Shaping a minibinder for an HPt domain-containing protein

The target, an HPt domain-containing protein from Verrucomicrobiota, poses a problem of mixed chemistry. Its largely helical site displays oily, polar and charged side chains, and a binder must make up for the water it strips from each polar group it covers. Here an 82-residue minibinder meets that surface with two helices. All structures and binding outcomes below are computed, not measured in a laboratory.

Target sequence: MSNENLIDPEAIENLRALSPDDGDGFLRDIIGIYIEDTPKRVQEMKESLVAADQPKFTRAAHSIKGSSSNIGATEVRALAEKLEHDSRNNGLAGLEARIAQLEASFAATCVQLAKIVPQG

Starting binder: SAEAQREYKQQIKEVLAAKDEVMFPVSTEYYALENRKKAGLESGDLGLAQAADSAIKELEKIAAALLAYFHGQLGQVERDSQ

The two are predicted to dock like this:
């Protein structure tokens, strides 16, 4: 429930350590890929619900979990992890509201990511 | 150059996609073992629970090594772009 620290700073510092002399250019690129790709995975989850395609849903949830972990987006990661687990074990019933919850968390996370890699 | 920047970003995406591909079966196995451990504890089959727990610990070591490997691969892409 912490809306003040949706990003684990240790994950950010681990990425910064890969490019110590490039400022935050590399970090910005990794974050940009995350911001660009996560909505595509969310769309895949939504399509999978319509198609009743459990493997596709589970795979998309897994991908969001992994990419969120890379950048330290702890709330999105936790929501995606539960979606991956539950879809794998219990199927797809009742997951629409939880996708919406993940989308809200992602939007809040993007606000915090913008503070970490400001323009300029 | 614009072509070099596109290639660089594509290489980052490829490392991340390879990580996703490799880690998905690891995640699948992790949850299967967790379910087996839980079933052993609930049924009183403590041998099954212990064997599953040991396998989970070994899988966690493998997963950590894979995560470290892919982290290094991201670093290599960055170094190669400079």
């Amino acid at each position: 429930m912490s809306n003040e620290n949706l990003i684990d700073p240790e994950a950010i510092e681990n990425l910064r350590a890969l490019s110590p002399d490039d400022g935050d250019g590399f970090l910005r690129d990794i974050i940009g890929i995350y911001i660009e790709d996560t909505p595509k995975r969310v769309q895949e989850m939504k399509e999978s619900l319509v198609a009743a395609d459990q493997p596709k849903f589970t795979r998309a949830a897994h991908s969001i979990k992994g990419s969120s972990s890379n950048i330290g987006a702890t709330e999105v990661r936790a929501l995606a992890e539960k979606l991956e687990h539950d879809s794998r074990n219990n199927g797809l019933a009742g997951l629409e509201a939880r996708i919406a919850q993940l989308e809200a968390s992602f939007a809040a996370t993007c606000v915090q990511l913008a503070k970490i890699v400001p323009q300029g | 150059s614009a072509e070099a920047q596109r290639e660089y970003k594509q290489q980052i995406k490829e490392v991340l996609a390879a990580k996703d591909e490799v880690m998905f079966p690891v995640s699948t196995e992790y949850y299967a073992l967790e379910n087996r451990k839980k079933a052993g504890l609930e049924s009183g089959d403590l041998g099954l629970a212990q064997a599953a727990d040991s396998a989970i610990k070994e899988l966690e070591k493998i997963a950590a090594a894979l995560l470290a490997y892919f982290h290094g691969q991201l670093g290599q892409v960055e170094r190669d772009s400079q």

Each candidate makes one edit to the parent sequence, meaning the best binder so far. An edit is carried forward only where stated.

Problem: Does phenylalanine in place of Glu21 make the binder stick better to the target?

Solution: No, predicted binding is far worse. Glu21, on the binder's first helix, forms a salt bridge with target Arg59. Phenylalanine has no charge to offer the arginine, which may be why this candidate finds no reliable position on the target.

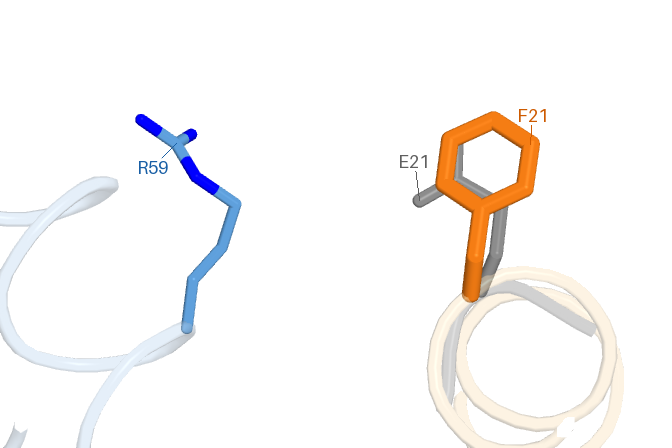
Phenylalanine (orange) in place of binder Glu21 (gray), with target Arg59 (blue). In every panel, a dashed line is a polar contact in that particular model; some don't hold up in repeat predictions, and the text doesn't count them.

Problem: Estimate whether glutamate in place of Phe24 improves, impairs or maintains binding.

Solution: It is predicted to impair binding severely. Phe24, on the first helix, rests against target Thr58, Arg59 and His62, with a backbone hydrogen bond to His62. With glutamate, the binding arrangement becomes uncertain. The broad ring probably covers this patch in a way a flexible, charged chain cannot.

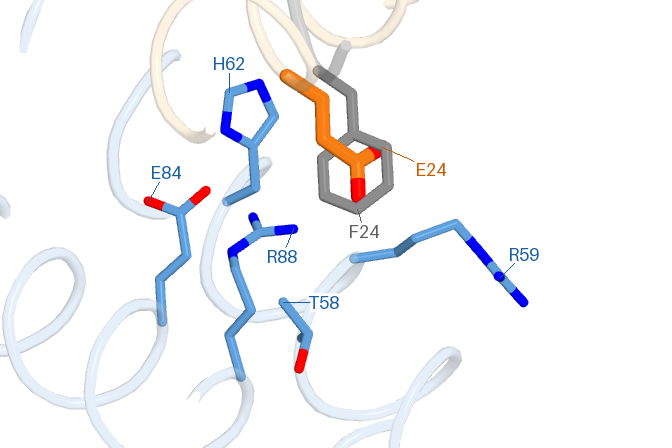
Glutamate in place of binder Phe24, with target Thr58, Arg59 and His62.

Problem: Does aspartate in place of Phe24 push affinity up or down?

Solution: Far down, by prediction. No dependable complex emerges. Aspartate is shorter than glutamate and also costly to take out of water, so it seems no better a substitute for the ring against target Thr58, Arg59 and His62.

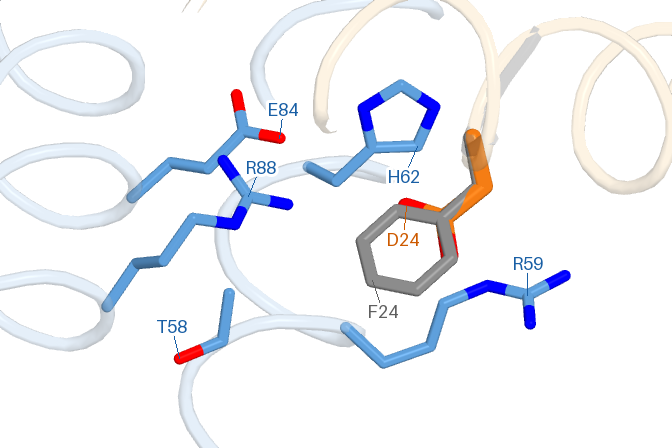
Aspartate in place of binder Phe24, overlaid on the parent's pose, with target Thr58, Arg59 and His62.

Problem: What's the verdict on alanine in place of Gly75?

Solution: Unfavourable, with much weaker predicted binding. Gly75, on the second helix, only grazes target Leu18, yet the alanine candidate cannot be placed with any certainty. So faint a contact does not explain so large a loss.

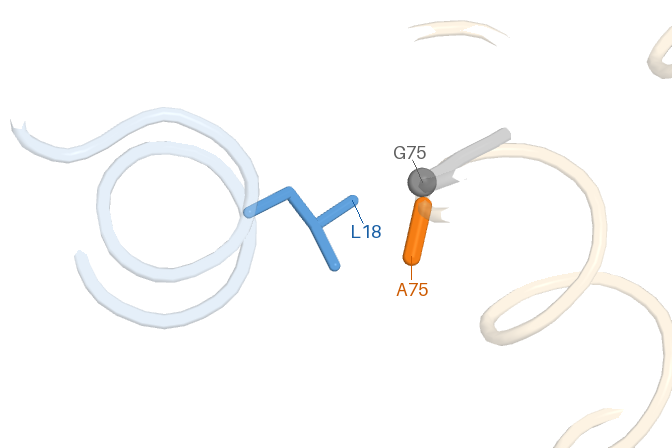
Alanine in place of binder Gly75, with target Leu18.

Problem: Does phenylalanine in place of Leu74 give the binder a better grip?

Solution: No, modelled binding is worse. Leu74, on the second helix, lightly brushes target Leu18, Phe26 and Ile30. Phenylalanine presses against Phe26 and Ile30, and binder Leu16 now meets target Ile33. The added packing looks attractive and leaves the decline unexplained.

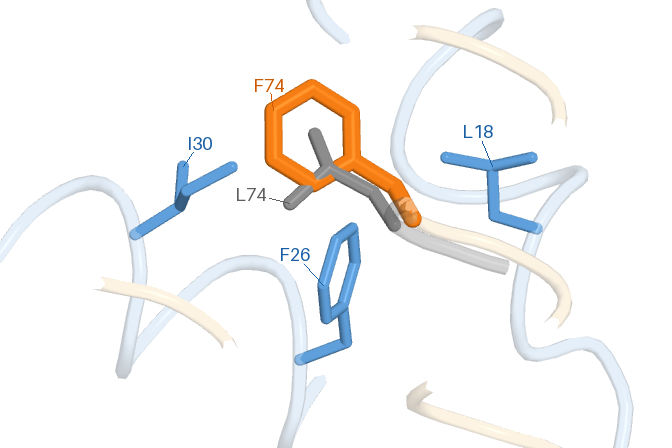
Phenylalanine in place of binder Leu74, with target Leu18, Phe26 and Ile30.

Problem: Estimate whether lysine in place of Asp20 improves, impairs or maintains binding.

Solution: The prediction is a large impairment. Asp20, on the first helix, forms a salt bridge with target Arg59 and sits against target Ser63, hydrogen bonding to it. The lysine candidate has no clear binding mode, plausibly because reversing the charge turns attraction to the arginine into repulsion.

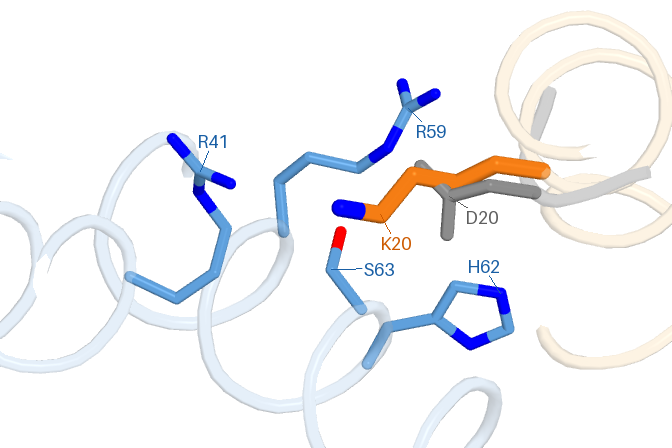
Lysine in place of binder Asp20, overlaid on the parent's pose, with target Arg41, Arg59, His62 and Ser63.

Problem: In your opinion, does methionine in place of Ile12 move affinity up or down?

Solution: Computed affinity goes sharply down. Ile12, on the first helix, lies against target Phe26 and Ile33. Methionine keeps these and reaches target Asp29 and Ile30, while binder Leu16 picks up target Ile33. The contacts do not account for the drop, though a flexible methionine may cost more to hold still than a branched isoleucine.

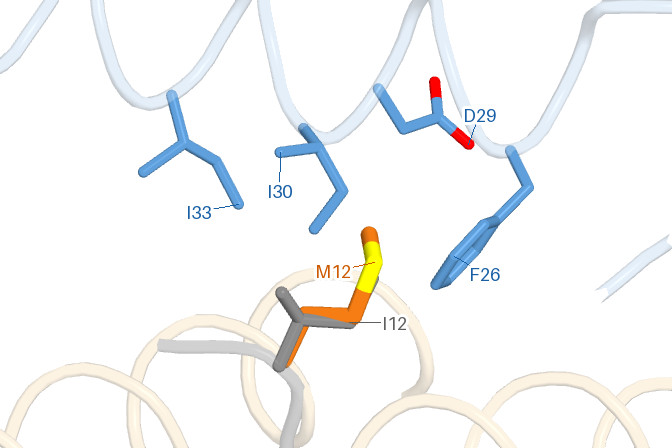
Methionine in place of binder Ile12, with target Phe26, Asp29, Ile30 and Ile33.

Problem: What's the verdict on tyrosine in place of His71?

Solution: Unfavourable, with weaker binding expected. His71, on the second helix, leans on target Asn14 and Leu18. Tyrosine does the same and adds a hydrogen bond to the backbone of Asn14, so the contacts give no evident reason for the loss.

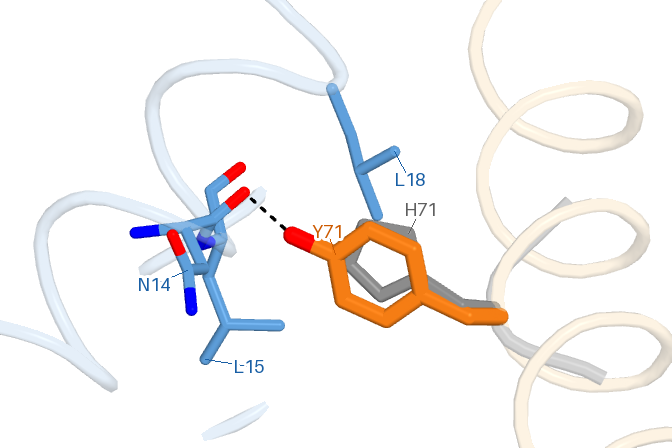
Tyrosine in place of binder His71, with target Asn14, Leu15 and Leu18.

Problem: Does tyrosine in place of Met23 help the binder hold the target?

Solution: No, predicted binding is much worse. Both side chains only skim target His62 from the first helix. Elsewhere, binder Leu16 gains packing with target Ile33, and binder Leu74 with target Phe26. None of this reveals why the candidate suffers.

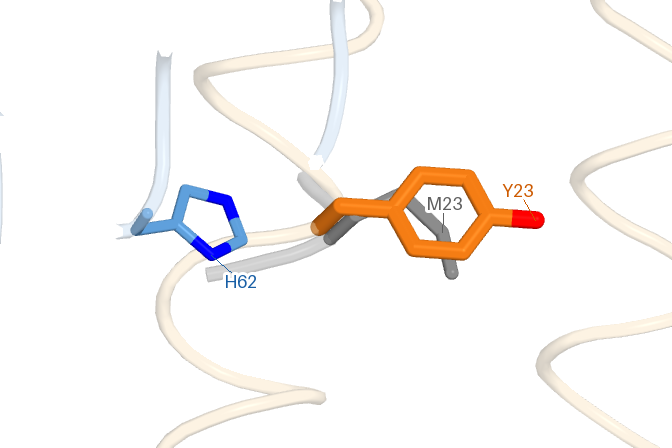
Tyrosine in place of binder Met23, with target His62.

Problem: Estimate whether histidine in place of Met23 improves, impairs or maintains binding.

Solution: It is expected to impair binding greatly. Methionine has just a glancing contact with target His62, but with histidine the whole placement is doubtful. Since both rings fare badly, this position may need a flexible, unbranched side chain.

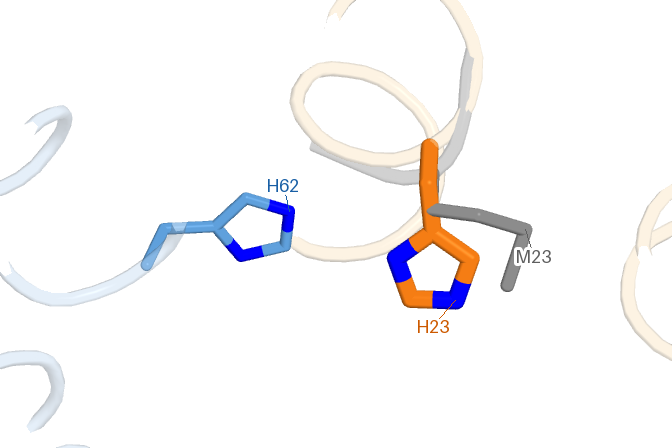
Histidine in place of binder Met23, with target His62.

Problem: Does glutamine in place of Lys19 push affinity up or down?

Solution: Up, by a large predicted margin. Either side chain hydrogen bonds from the first helix to target Asn70, and binder Glu78 actually loses its hydrogen bond to target Ser19. The contacts alone do not explain the gain, but a neutral amide may keep the Asn70 bond without the cost of partly burying a charge. Gln19 joins the parent sequence.

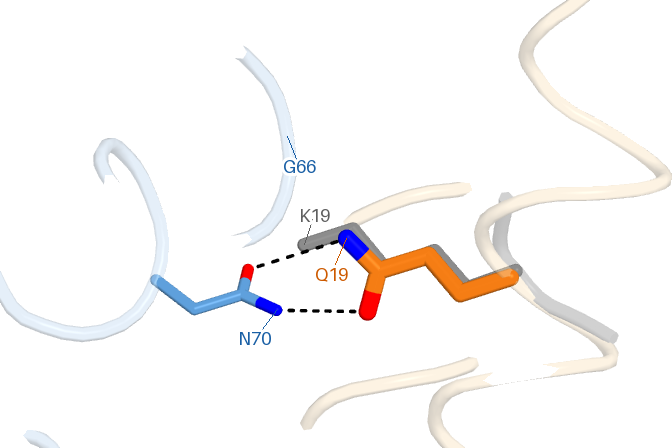
Glutamine in place of binder Lys19, with target Gly66 and Asn70.

Problem: What's the verdict on glutamine in place of Phe24?

Solution: Unfavourable, with far weaker modelled binding. In the current parent, Phe24 covers target Arg59 and His62 and keeps its backbone hydrogen bond to His62. Glutamine yields no trustworthy complex. Because it is neutral, negative charge is unlikely to be the whole trouble with the earlier replacements.

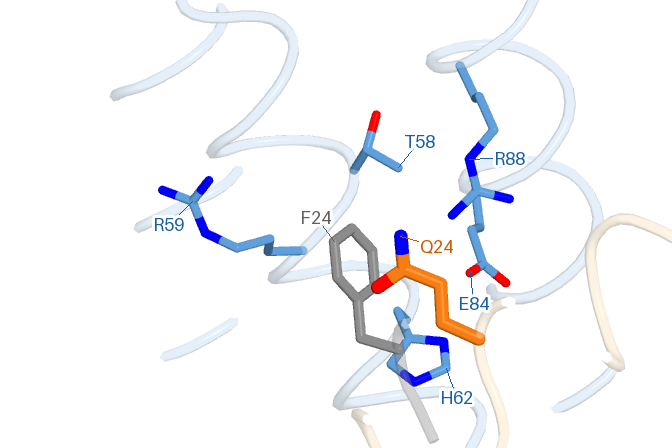
Glutamine in place of binder Phe24, with target Thr58, Arg59 and His62.

Problem: Does glutamate in place of Thr28 make the binder stick better?

Solution: No, predicted binding stays roughly where it is. Thr28, on the first helix, hydrogen bonds to target Arg88, whereas glutamate lies along that arginine and forms a salt bridge. Water competes for charged groups, which may make this an even trade. The parent keeps Thr28.

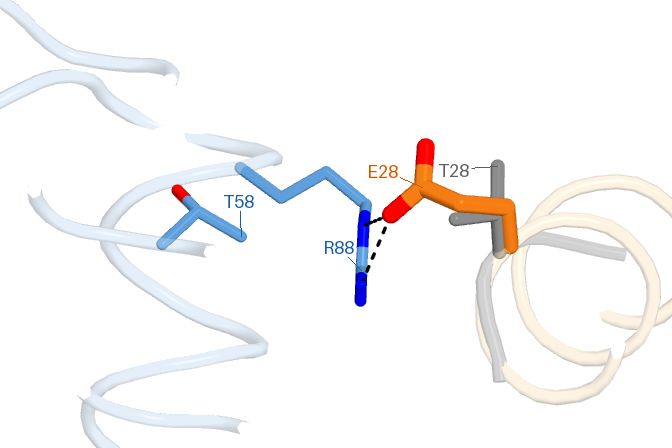
Glutamate in place of binder Thr28, with target Thr58 and Arg88.

Problem: Estimate whether asparagine in place of Tyr31 improves, impairs or maintains binding.

Solution: It is predicted to improve binding. In this parent, Tyr31 on the first helix rests on target Arg88. Asparagine preserves that contact and adds a hydrogen bond to target Asn89, although binder Ser27 loses its bond to target Lys65. A small amide appears to suit this polar patch. Asn31 is carried forward with Gln19.

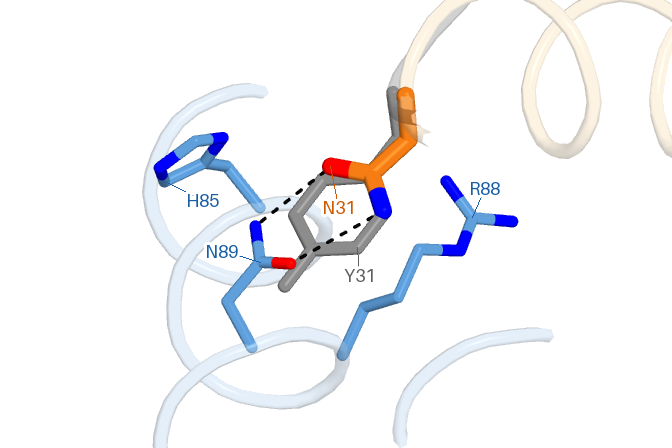
Asparagine in place of binder Tyr31, with target His85, Arg88 and Asn89.

Problem: Would you expect isoleucine in place of Gly75 to send affinity up or down?

Solution: Down, by prediction. Isoleucine settles against target Leu18, which glycine hardly reaches, and binder Leu74 gains target Phe26. However, binder Tyr8 leaves Phe26, and binder His71 loses its packing on target Asn14 and its hydrogen bond to that residue's backbone. A side chain here may disturb the surrounding fit, though bulk alone is no explanation, since the smaller alanine brings a larger loss in an earlier parent.

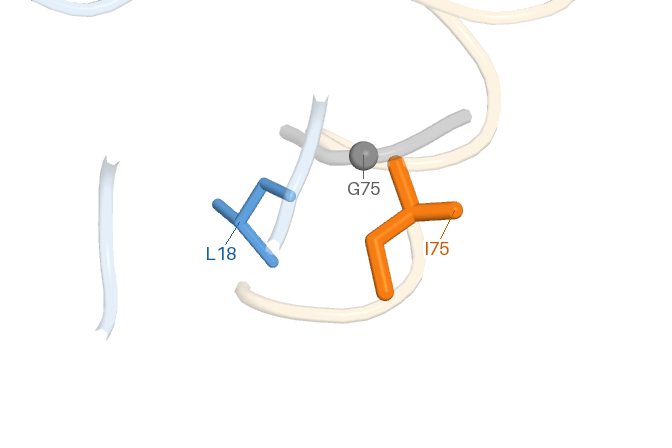
Isoleucine in place of binder Gly75, with target Leu18.

Problem: What's the verdict on asparagine in place of Phe24?

Solution: Unfavourable, with computed binding far weaker. The parent's ring spans target Thr58, Arg59 and His62, while asparagine leaves the binder without a convincing placement. Loss of the large nonpolar face is the likeliest cause shared by every replacement here.

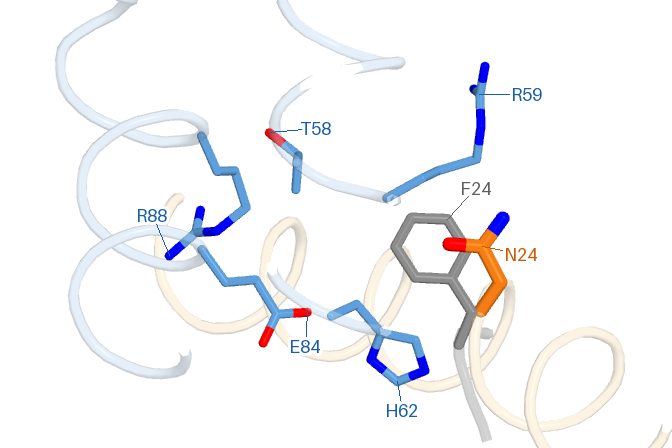
Asparagine in place of binder Phe24, with target Thr58, Arg59 and His62.

Problem: Does valine in place of Glu78 make the binder hold on more tightly?

Solution: Yes, predicted binding improves. Glu78, on the second helix, touches target Ser19, a loop residue, and target Phe26, but puts its negative charge near target Asp22. Valine keeps the packing and presumably relieves the repulsion. Binder Leu16 also gains target Ile30, binder Leu74 shifts from Ile30 to Phe26, and binder Tyr8 loses Phe26. Val78 joins the parent sequence.

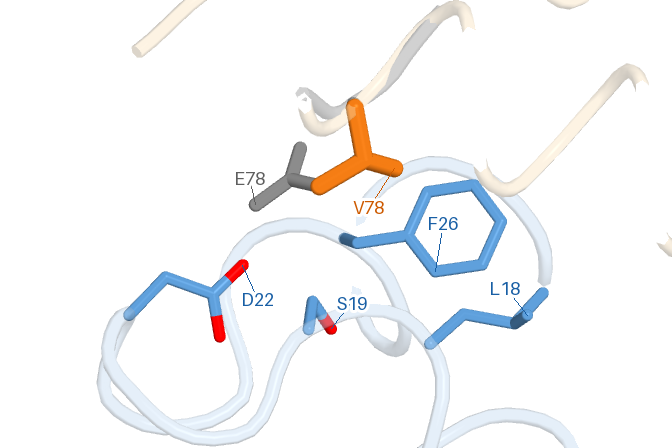
Valine in place of binder Glu78, with target Leu18, Ser19, Asp22 and Phe26.

Problem: Estimate whether threonine in place of Lys13 improves, impairs or maintains binding.

Solution: It is expected to roughly maintain binding. Lys13, on the first helix, lies against target Ile33, which the shorter threonine scarcely reaches. That contact seems to contribute little, and the parent keeps Lys13.

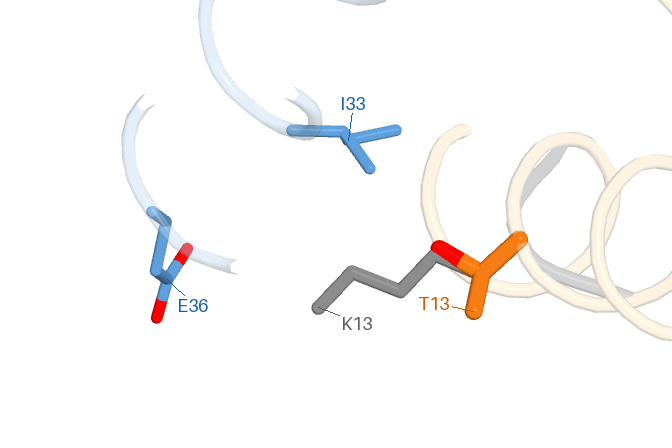
Threonine in place of binder Lys13, with target Ile33 and Glu36.

The best candidate in the series combines glutamine in place of Lys19, asparagine in place of Tyr31 and valine in place of Glu78. Its predicted binding is far better than that of the starting binder.

Final binder: SAEAQREYKQQIKEVLAAQDEVMFPVSTEYNALENRKKAGLESGDLGLAQAADSAIKELEKIAAALLAYFHGQLGQVVRDSQ

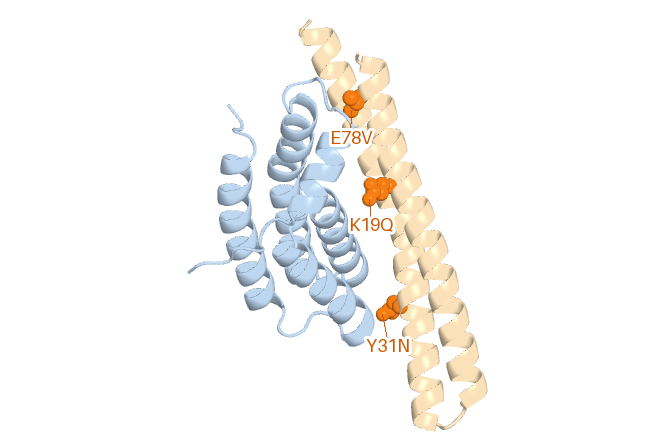
The final complex, with the target pale blue, the binder pale orange and side chains that differ from the start as orange spheres.

The predictions favour a binder that covers target Arg59 and His62 with the ring of Phe24 and offers acidic side chains nearby. Binder Asp20 pairs with target Arg59 and Ser63, and binder Glu21 is worth keeping even though its salt bridge is absent from the final model. Over the target's oily Phe26, Ile30 and Ile33, the favoured design lays aliphatic side chains: Ile12, Leu16, Leu74 and Val78. Binder His71 covers target Asn14 and Leu18, and binder Lys9 pairs with target Asp29.

On the polar surface, the predictions favour neutral amides, with binder Gln19 facing target Asn70 and binder Asn31 facing target Asn89. Binder position 28 accepts threonine or glutamate opposite target Arg88, and position 13 accepts lysine or threonine. They disfavour polar replacements for binder Phe24, a positive charge at 19 or 20, an acid at 78, rings at 21 or 23, and added side chains at Gly75. Nor do they reward contact for its own sake: methionine at 12, tyrosine at 71 and phenylalanine at 74 all add interactions and still lower predicted binding.